Substitutions in a nanobody against a histidine triad protein

The target is a histidine triad nucleotide-binding protein from Chloroflexota.

Target sequence: MTKTSCILCEVAHGRAPGKIHYEDNDIAVFDNVLDWAPIMILFVPKEHISQKQLWQNKDLFHKISTLAVDIGNDICPDGFRLLSNFGSDGLQTQDHAHLHLLGGKRLGFYLNF

Starting nanobody, numbered sequentially along the chain: QVQLQESGGGLVQAGGSLRLSCAASAALDRFYYVGWYRQAPGKERAAAAAAYGDGDTYAADSVKGRFTISRDNAKNTVYLQMNSLKPEDTAVYYCAAVETLDNGLQYWGQGTQVTVSS

Predicted structure:
Amino acid sequence: MTKTSCILCEVAHGRAPGKIHYEDNDIAVFDNVLDWAPIMILFVPKEHISQKQLWQNKDLFHKISTLAVDIGNDICPDGFRLLSNFGSDGLQTQDHAHLHLLGGKRLGFYLNF
Amino acid sequence: QVQLQESGGGLVQAGGSLRLSCAASAALDRFYYVGWYRQAPGKERAAAAAAYGDGDTYAADSVKGRFTISRDNAKNTVYLQMNSLKPEDTAVYYCAAVETLDNGLQYWGQGTQVTVSS
């Protein structure tokens, strides 16, 4: 299921700009840009599903997480972070499920209590 | 807040050319891309072409080879050269600037009409 108001849907289906690293029938992998890290990549299921639905789908999540580790090891051989945000306290801003890869530099600590 | 101002739309005969401009109120290198979406009558808005910060470009299959996008970082302006125009290119063309895909703001211009007569 796709959703025209969802920018991740539009990129995953080739209807909006995005630099694609990998694509198949289930998954699109493309760049993101933030000032946190030099390398930022999104792993996105083509179907518009929630973060919970992705993480509870054993076959799809295994596929996405395995691909993320493989690409991370290739692009960021000295290390990387994988993360997903859940809910407002988790800073989730997109309903469409996605996994972040961050790398390309020594990453800092990310909690300030 | 970023403002985008389009110009250059108009009426042109099939086979003709137009050049659209989009001037941004901020430096272009703060965006993942700046580009153009279009909305034809009765259709959903769709991406036509975009310029990334690293010099790469995006073009929809329907416009590849006919539309060329370029940027002038000194003027904070993106240009869309539209050649070999067809009646199906008739649409409102919106400039868009996107900071990030996952949590970034999208900034949109007001739109400029392009009409291609047969």

All structures and outcomes here are computed, not measured, and real binding may differ.

What happens with valine in place of the binder's Tyr52, a CDR2 residue that lies against the target's Pro17, Gly18 and Lys19 and hydrogen bonds to the Gly18 backbone?

Result: A large predicted loss, so the starting design remains the reference. The variant cannot be placed reliably on the target. Valine is probably too short to cover this loop, and it has no hydroxyl for the bond.

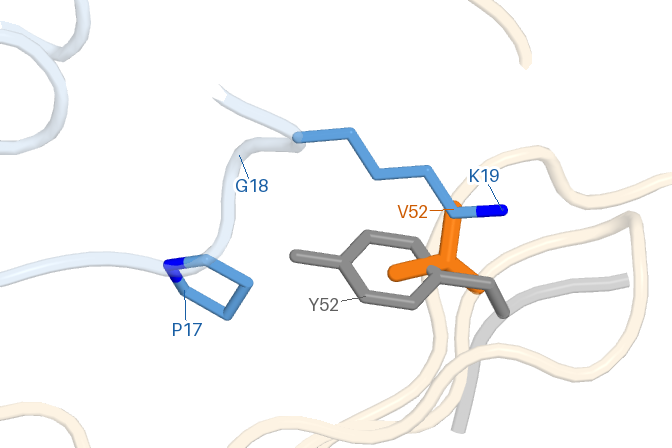
Valine in place of Tyr52, overlaid on the reference pose, with the old side chain gray, the new one orange and the target's Pro17, Gly18 and Lys19 blue. The close-ups each come from a single predicted structure, whose polar contacts are dashed; the text follows the consensus of the predictions, so the two can differ.

The binder's Tyr58, in CDR2, touches the target's Ala16 and Pro17 and hydrogen bonds to the Gly14 backbone. How does tryptophan fare in its place?

Result: A predicted gain makes this the new reference. Trp58 gives up the hydrogen bond but spans the target's Arg15, Ala16 and Pro17. Its broader ring seems to be worth more than the bond.

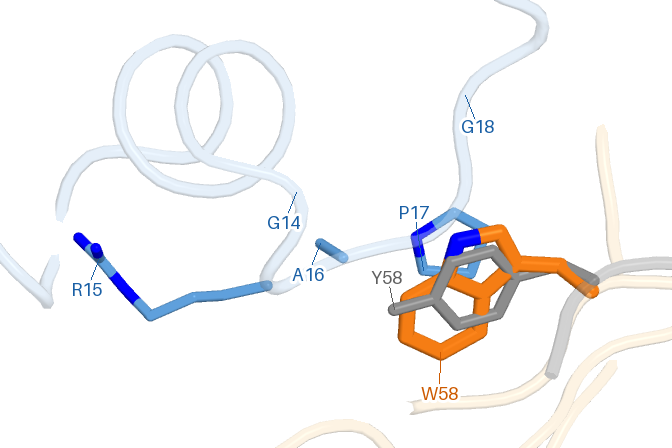
Tryptophan in place of Tyr58, beside target residues Gly14 to Gly18.

What about phenylalanine in place of Asp56, which rests against the target's Lys19 and forms a salt bridge with it from CDR2?

Result: The predicted loss is large, and the reference stands. Phe56 still touches the lysine but cannot pair with its charge, the likely cause. The binder's Tyr52 also loses contact with the target's Gly18.

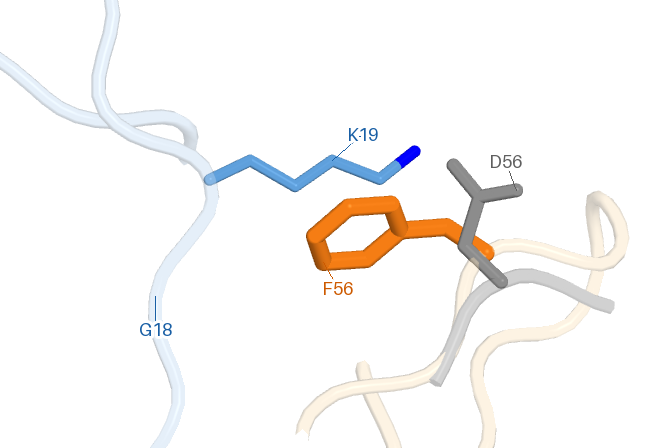
Phenylalanine in place of Asp56, near the target's Gly18 and Lys19.

The binder's Tyr33, in CDR1, meets the target's Pro17, while Trp58 covers Arg15 to Pro17. What follows from arginine in place of Tyr33 and tyrosine in place of Trp58?

Result: This pair brings a large predicted loss, yields no dependable pose and is dropped. Tyr58 was tolerated in the starting design, so suspicion falls on the charged arginine replacing a ring beside the proline, though its effect is not isolated.

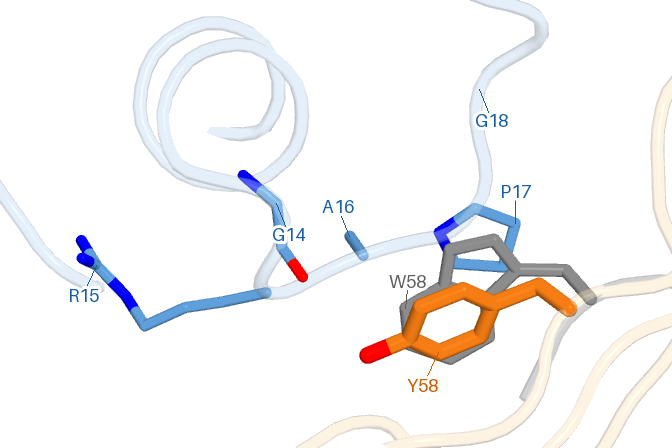
Tyrosine in place of Trp58, overlaid on the reference pose near target residues Gly14 to Gly18.

In CDR3, Glu99 only grazes the target's Val33. Asp102 touches the target's His100, hydrogen bonds to Asn32 and bonds through its own backbone to Thr93. How do arginine in place of Glu99 and asparagine in place of Asp102 perform?

Result: Together they give a predicted gain, and both enter the reference. Arg99 is just as marginal a contact. Asn102 leaves the target's His100, keeps both bonds and adds a backbone bond to Gln94. That extra bond may help, but this variant cannot divide the credit.

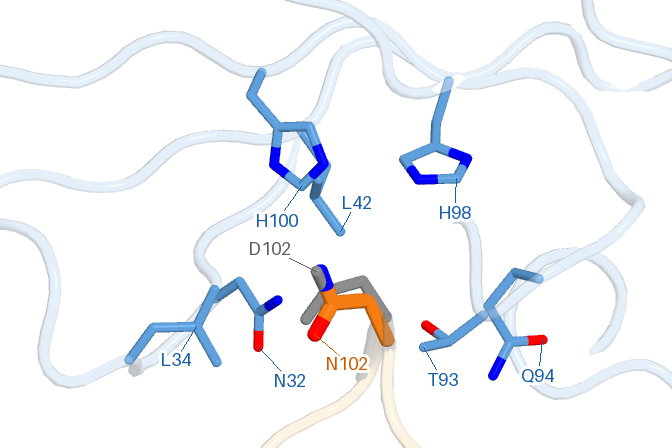
Asparagine in place of Asp102, with target residues including Asn32, Thr93, Gln94 and His100.

What does tryptophan do in place of the binder's Tyr33, which sits against the target's Pro17?

Result: The reference takes up Trp33 with a predicted gain. The ring still meets Pro17, while in CDR3 Leu101 now reaches the target's Leu42 and Leu105 reaches Ile7. A larger ring may cover the proline better and subtly reseat the binder.

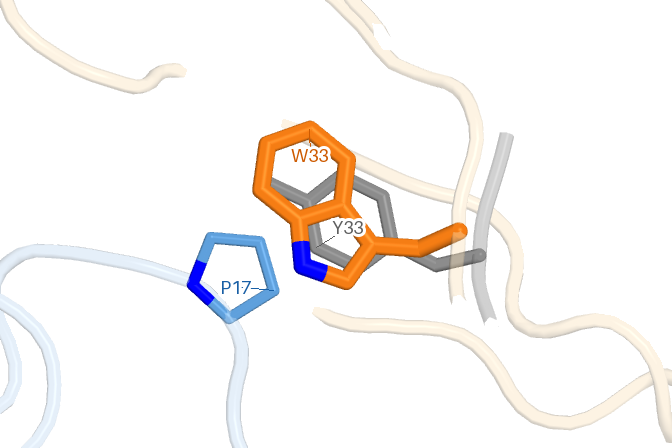
Tryptophan in place of Tyr33, beside the target's Pro17.

Asp56 pairs with the target's Lys19, and the binder's Asn102 now touches Leu34 and bonds to Asn32, Thr93 and Gln94. What comes of phenylalanine in place of Asp56 with aspartate in place of Asn102?

Result: A large predicted loss leaves the reference as it is. No convincing pose emerges. Phe56 was already costly alone, so the missing salt bridge could be explanation enough.

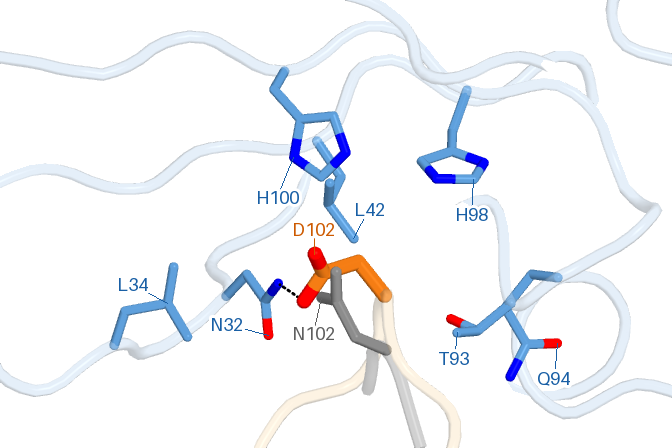
Aspartate in place of Asn102, with target residues including Asn32, Leu34, Thr93 and Gln94.

The binder's Tyr32, in CDR1, lies against the target's Asp31 and Val33 and bonds to the Asp31 backbone; Trp58 covers Arg15 to Pro17. What about serine in place of Tyr32 and isoleucine in place of Trp58?

Result: The variant is discarded after a large predicted loss, with its placement uncertain. Removing two aromatic rings probably strips away too much contact surface, though either substitution could dominate.

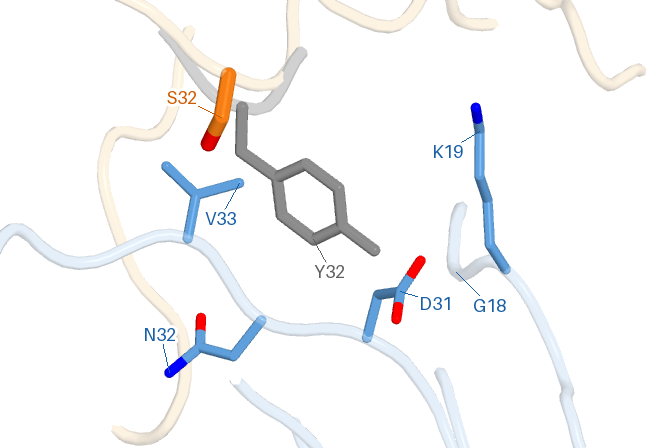
Serine in place of Tyr32, overlaid on the reference pose near target residues including Asp31 and Val33.

What does aspartate in place of Asn102 do alone, given the asparagine's contacts with the target's Asn32, Leu34, Thr93 and Gln94?

Result: There is a predicted loss, so Asn102 stays. Asp102 keeps the bonds to the target's Asn32 and Thr93 but trades Leu34 and Gln94 for His100. The binder's Thr100 also loses its bonds to Asn32 and Val33. A neutral amide apparently supports this CDR3 network better than a charged carboxylate.

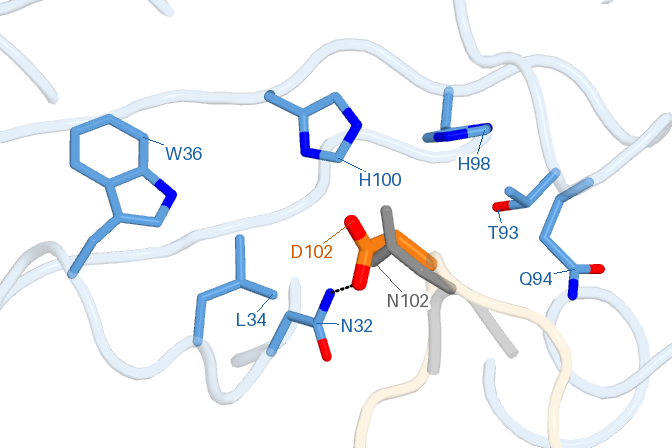
Aspartate in place of Asn102, near target residues including Asn32, Leu34, Gln94 and His100.

With Trp33, Arg99 and Asn102 present, what is the effect of phenylalanine in place of Asp56, the salt bridge partner of the target's Lys19?

Result: Once more the predicted loss is large, and Asp56 is kept. The ring touches the lysine without a salt bridge, while the binder's Tyr52 and Thr100 lose contacts. The charge pair appears to matter in both backgrounds.

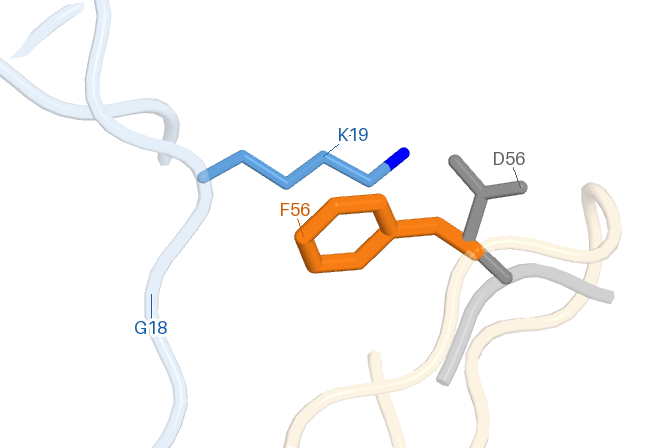
Phenylalanine in place of Asp56, beside the target's Gly18 and Lys19.

Trp58 spans the target's Arg15 to Pro17, and Asn102 contacts its Asn32, Leu34, Thr93 and Gln94. How does the binder fare with tyrosine in place of Trp58 and aspartate in place of Asn102?

Result: Restoring these starting residues gives a predicted loss, and neither is retained. Tyr58 misses the target's Arg15, Asp102 loses Leu34 and Gln94, and the binder's Thr100 again drops two bonds. Both probably contribute, in keeping with the single substitutions.

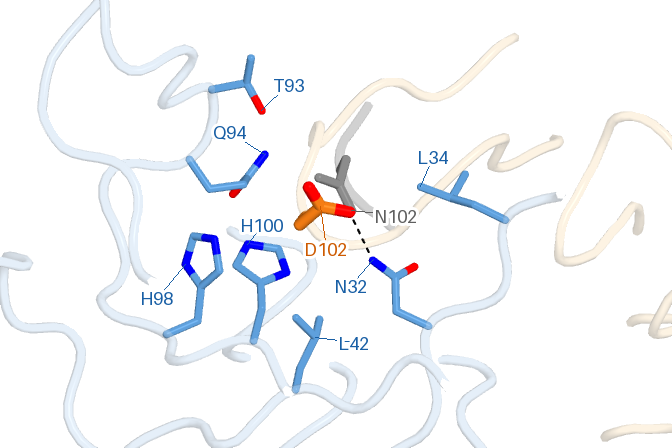
Aspartate in place of Asn102, with target residues including Asn32, Leu42, Thr93 and His100.

Both Trp33 and Trp58 of the binder touch the target's Pro17, the latter also covering Arg15 and Ala16. What happens with arginine in place of Trp33 and tyrosine in place of Trp58?

Result: The reference holds, as the variant shows a large predicted loss. The binder shifts position: Arg33 merely brushes the target's Ile7 and Glu10, and Tyr58 has no lasting contact. A new salt bridge from Arg99 to the target's Asp35 does not compensate. The rings around Pro17 likely help fix the binder's orientation.

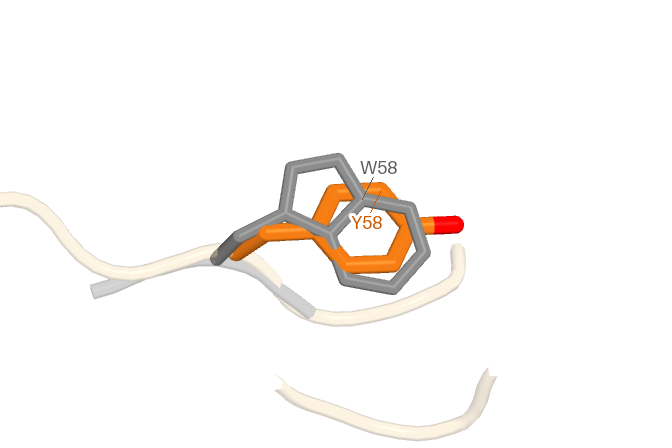
Tyrosine in place of Trp58, with the reference binder overlaid on the variant's pose.

What about isoleucine in place of Asp56, which pairs with the target's Lys19, and tryptophan in place of Asn102, which bonds to its Asn32, Thr93 and Gln94?

Result: A large predicted loss rules the pair out, and no pose can be trusted. Isoleucine cannot form the salt bridge, and tryptophan may crowd the hydrogen bonds of CDR3.

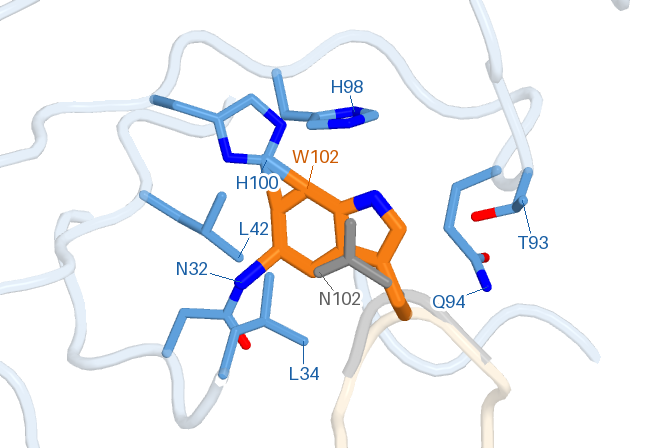
Tryptophan in place of Asn102, with target residues including Asn32, Thr93 and Gln94.

The binder's Tyr32 contacts the target's Asp31 and Val33. Its Thr100, in CDR3, touches Leu34 and bonds to Asn32 and the Val33 backbone. How do arginine in place of Tyr32 and tyrosine in place of Thr100 fare?

Result: They are set aside with a large predicted loss and no settled pose. Arginine may be a poor stand-in for the ring, or tyrosine may be too bulky where a short hydroxyl side chain fitted.

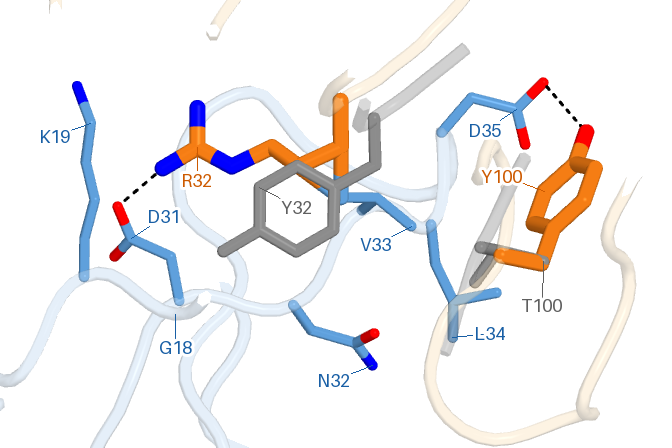
Arginine in place of Tyr32 and tyrosine in place of Thr100, near target residues including Asp31 to Leu34.

Trp33 meets the target's Pro17, and Thr100 engages its Asn32, Val33 and Leu34. What follows from tyrosine in place of Trp33 and serine in place of Thr100?

Result: The prediction is essentially unchanged, so the reference stays. Both new residues keep the old contacts, suggesting that serine's hydroxyl can do threonine's job. The contacts do not explain why giving up Trp33 carries no net cost here.

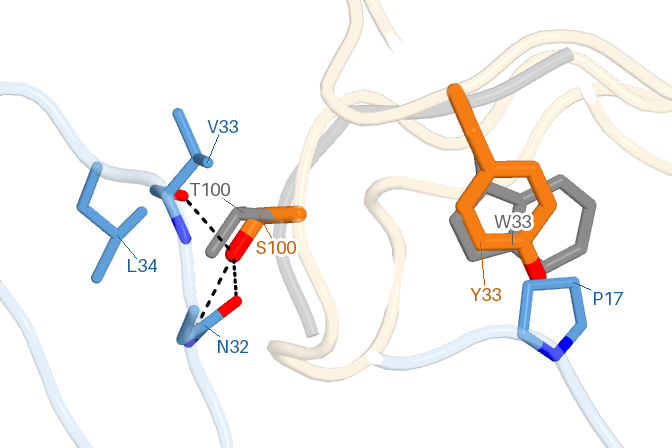
Tyrosine in place of Trp33 and serine in place of Thr100, with the target's Pro17, Asn32, Val33 and Leu34.

In CDR3, Arg99 skims the target's Val33 and Leu105 rests on its Ile7. What comes of leucine in place of Arg99 and asparagine in place of Leu105?

Result: The outcome is a predicted loss, and neither is adopted. Leu99 remains peripheral, Asn105 makes no stable contact, and Asn102 loses its bond to the target's Gln94. The missing hydrophobic contact with Ile7 is a plausible cause, but position 99 may share the blame.

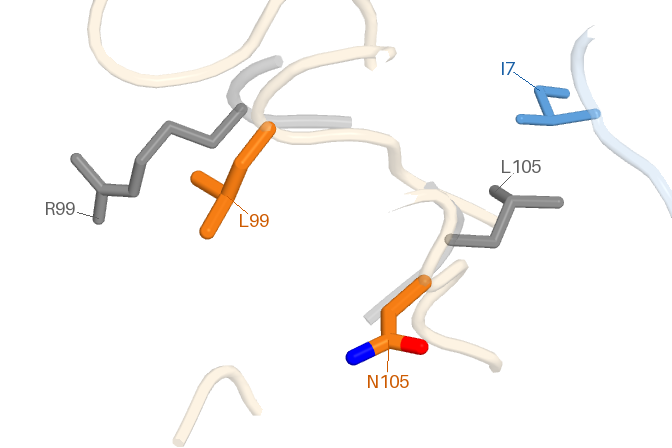
Leucine in place of Arg99 and asparagine in place of Leu105, with the target's Ile7.

In CDR2, Tyr52 covers the target's Pro17 to Lys19 and bonds to the Gly18 backbone, while Asp54 forms a salt bridge with Lys19. What about phenylalanine in place of Tyr52 and glutamate in place of Asp54?

Result: A predicted loss keeps the reference in place. Phe52 covers the same residues without the hydrogen bond, and Glu54 no longer holds the lysine despite its charge. Either the hydroxyl or the shorter acid, or both, may matter.

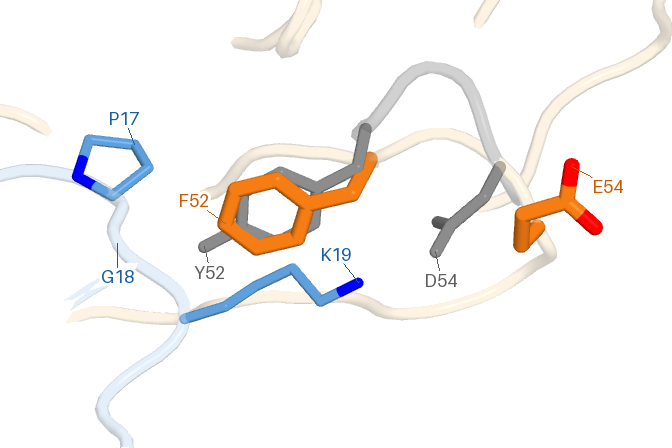
Phenylalanine in place of Tyr52 and glutamate in place of Asp54, beside the target's Pro17, Gly18 and Lys19.

The best design overall carries Trp33, Trp58, Arg99 and Asn102. It shows a large predicted gain over the start, with moderate confidence in its modelled interface.

Final sequence: QVQLQESGGGLVQAGGSLRLSCAASAALDRFYWVGWYRQAPGKERAAAAAAYGDGDTWAADSVKGRFTISRDNAKNTVYLQMNSLKPEDTAVYYCAAVRTLNNGLQYWGQGTQVTVSS

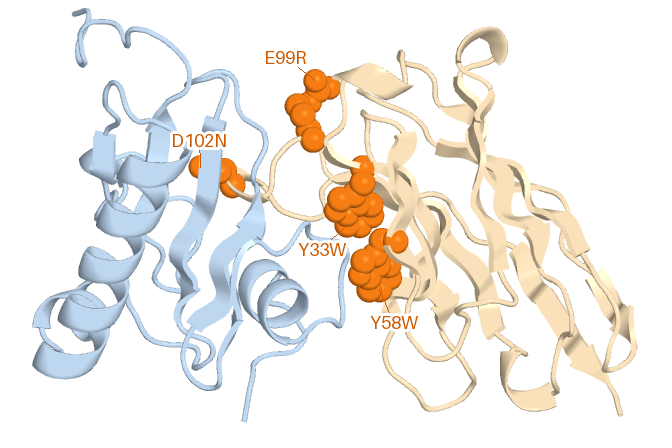
The whole final complex, with the target pale blue, the binder pale orange and the side chains that differ from the start as orange spheres.

The predictions favor aromatic rings around the target's Pro17: binder Tyr52, Trp58 and tryptophan at 33, where tyrosine also serves alongside Ser100. They favor Asp56, and probably Asp54, facing the target's Lys19, and keeping Tyr32 against its Asp31 and Val33. In CDR3, they favor a small hydroxyl side chain at 100 and neutral asparagine at 102, both bonding to the target's Asn32. Leu101 and Leu105 supply hydrophobic contacts, although Leu101 is never varied, and the role of Arg99 is unresolved.

They disfavor valine at binder position 52, a hydrophobic residue at 56 and aspartate at 102. On the weaker evidence of paired substitutions, they also argue against arginine at 33, losing the ring at 32, bulky rings at 100 or 102, and asparagine at 105.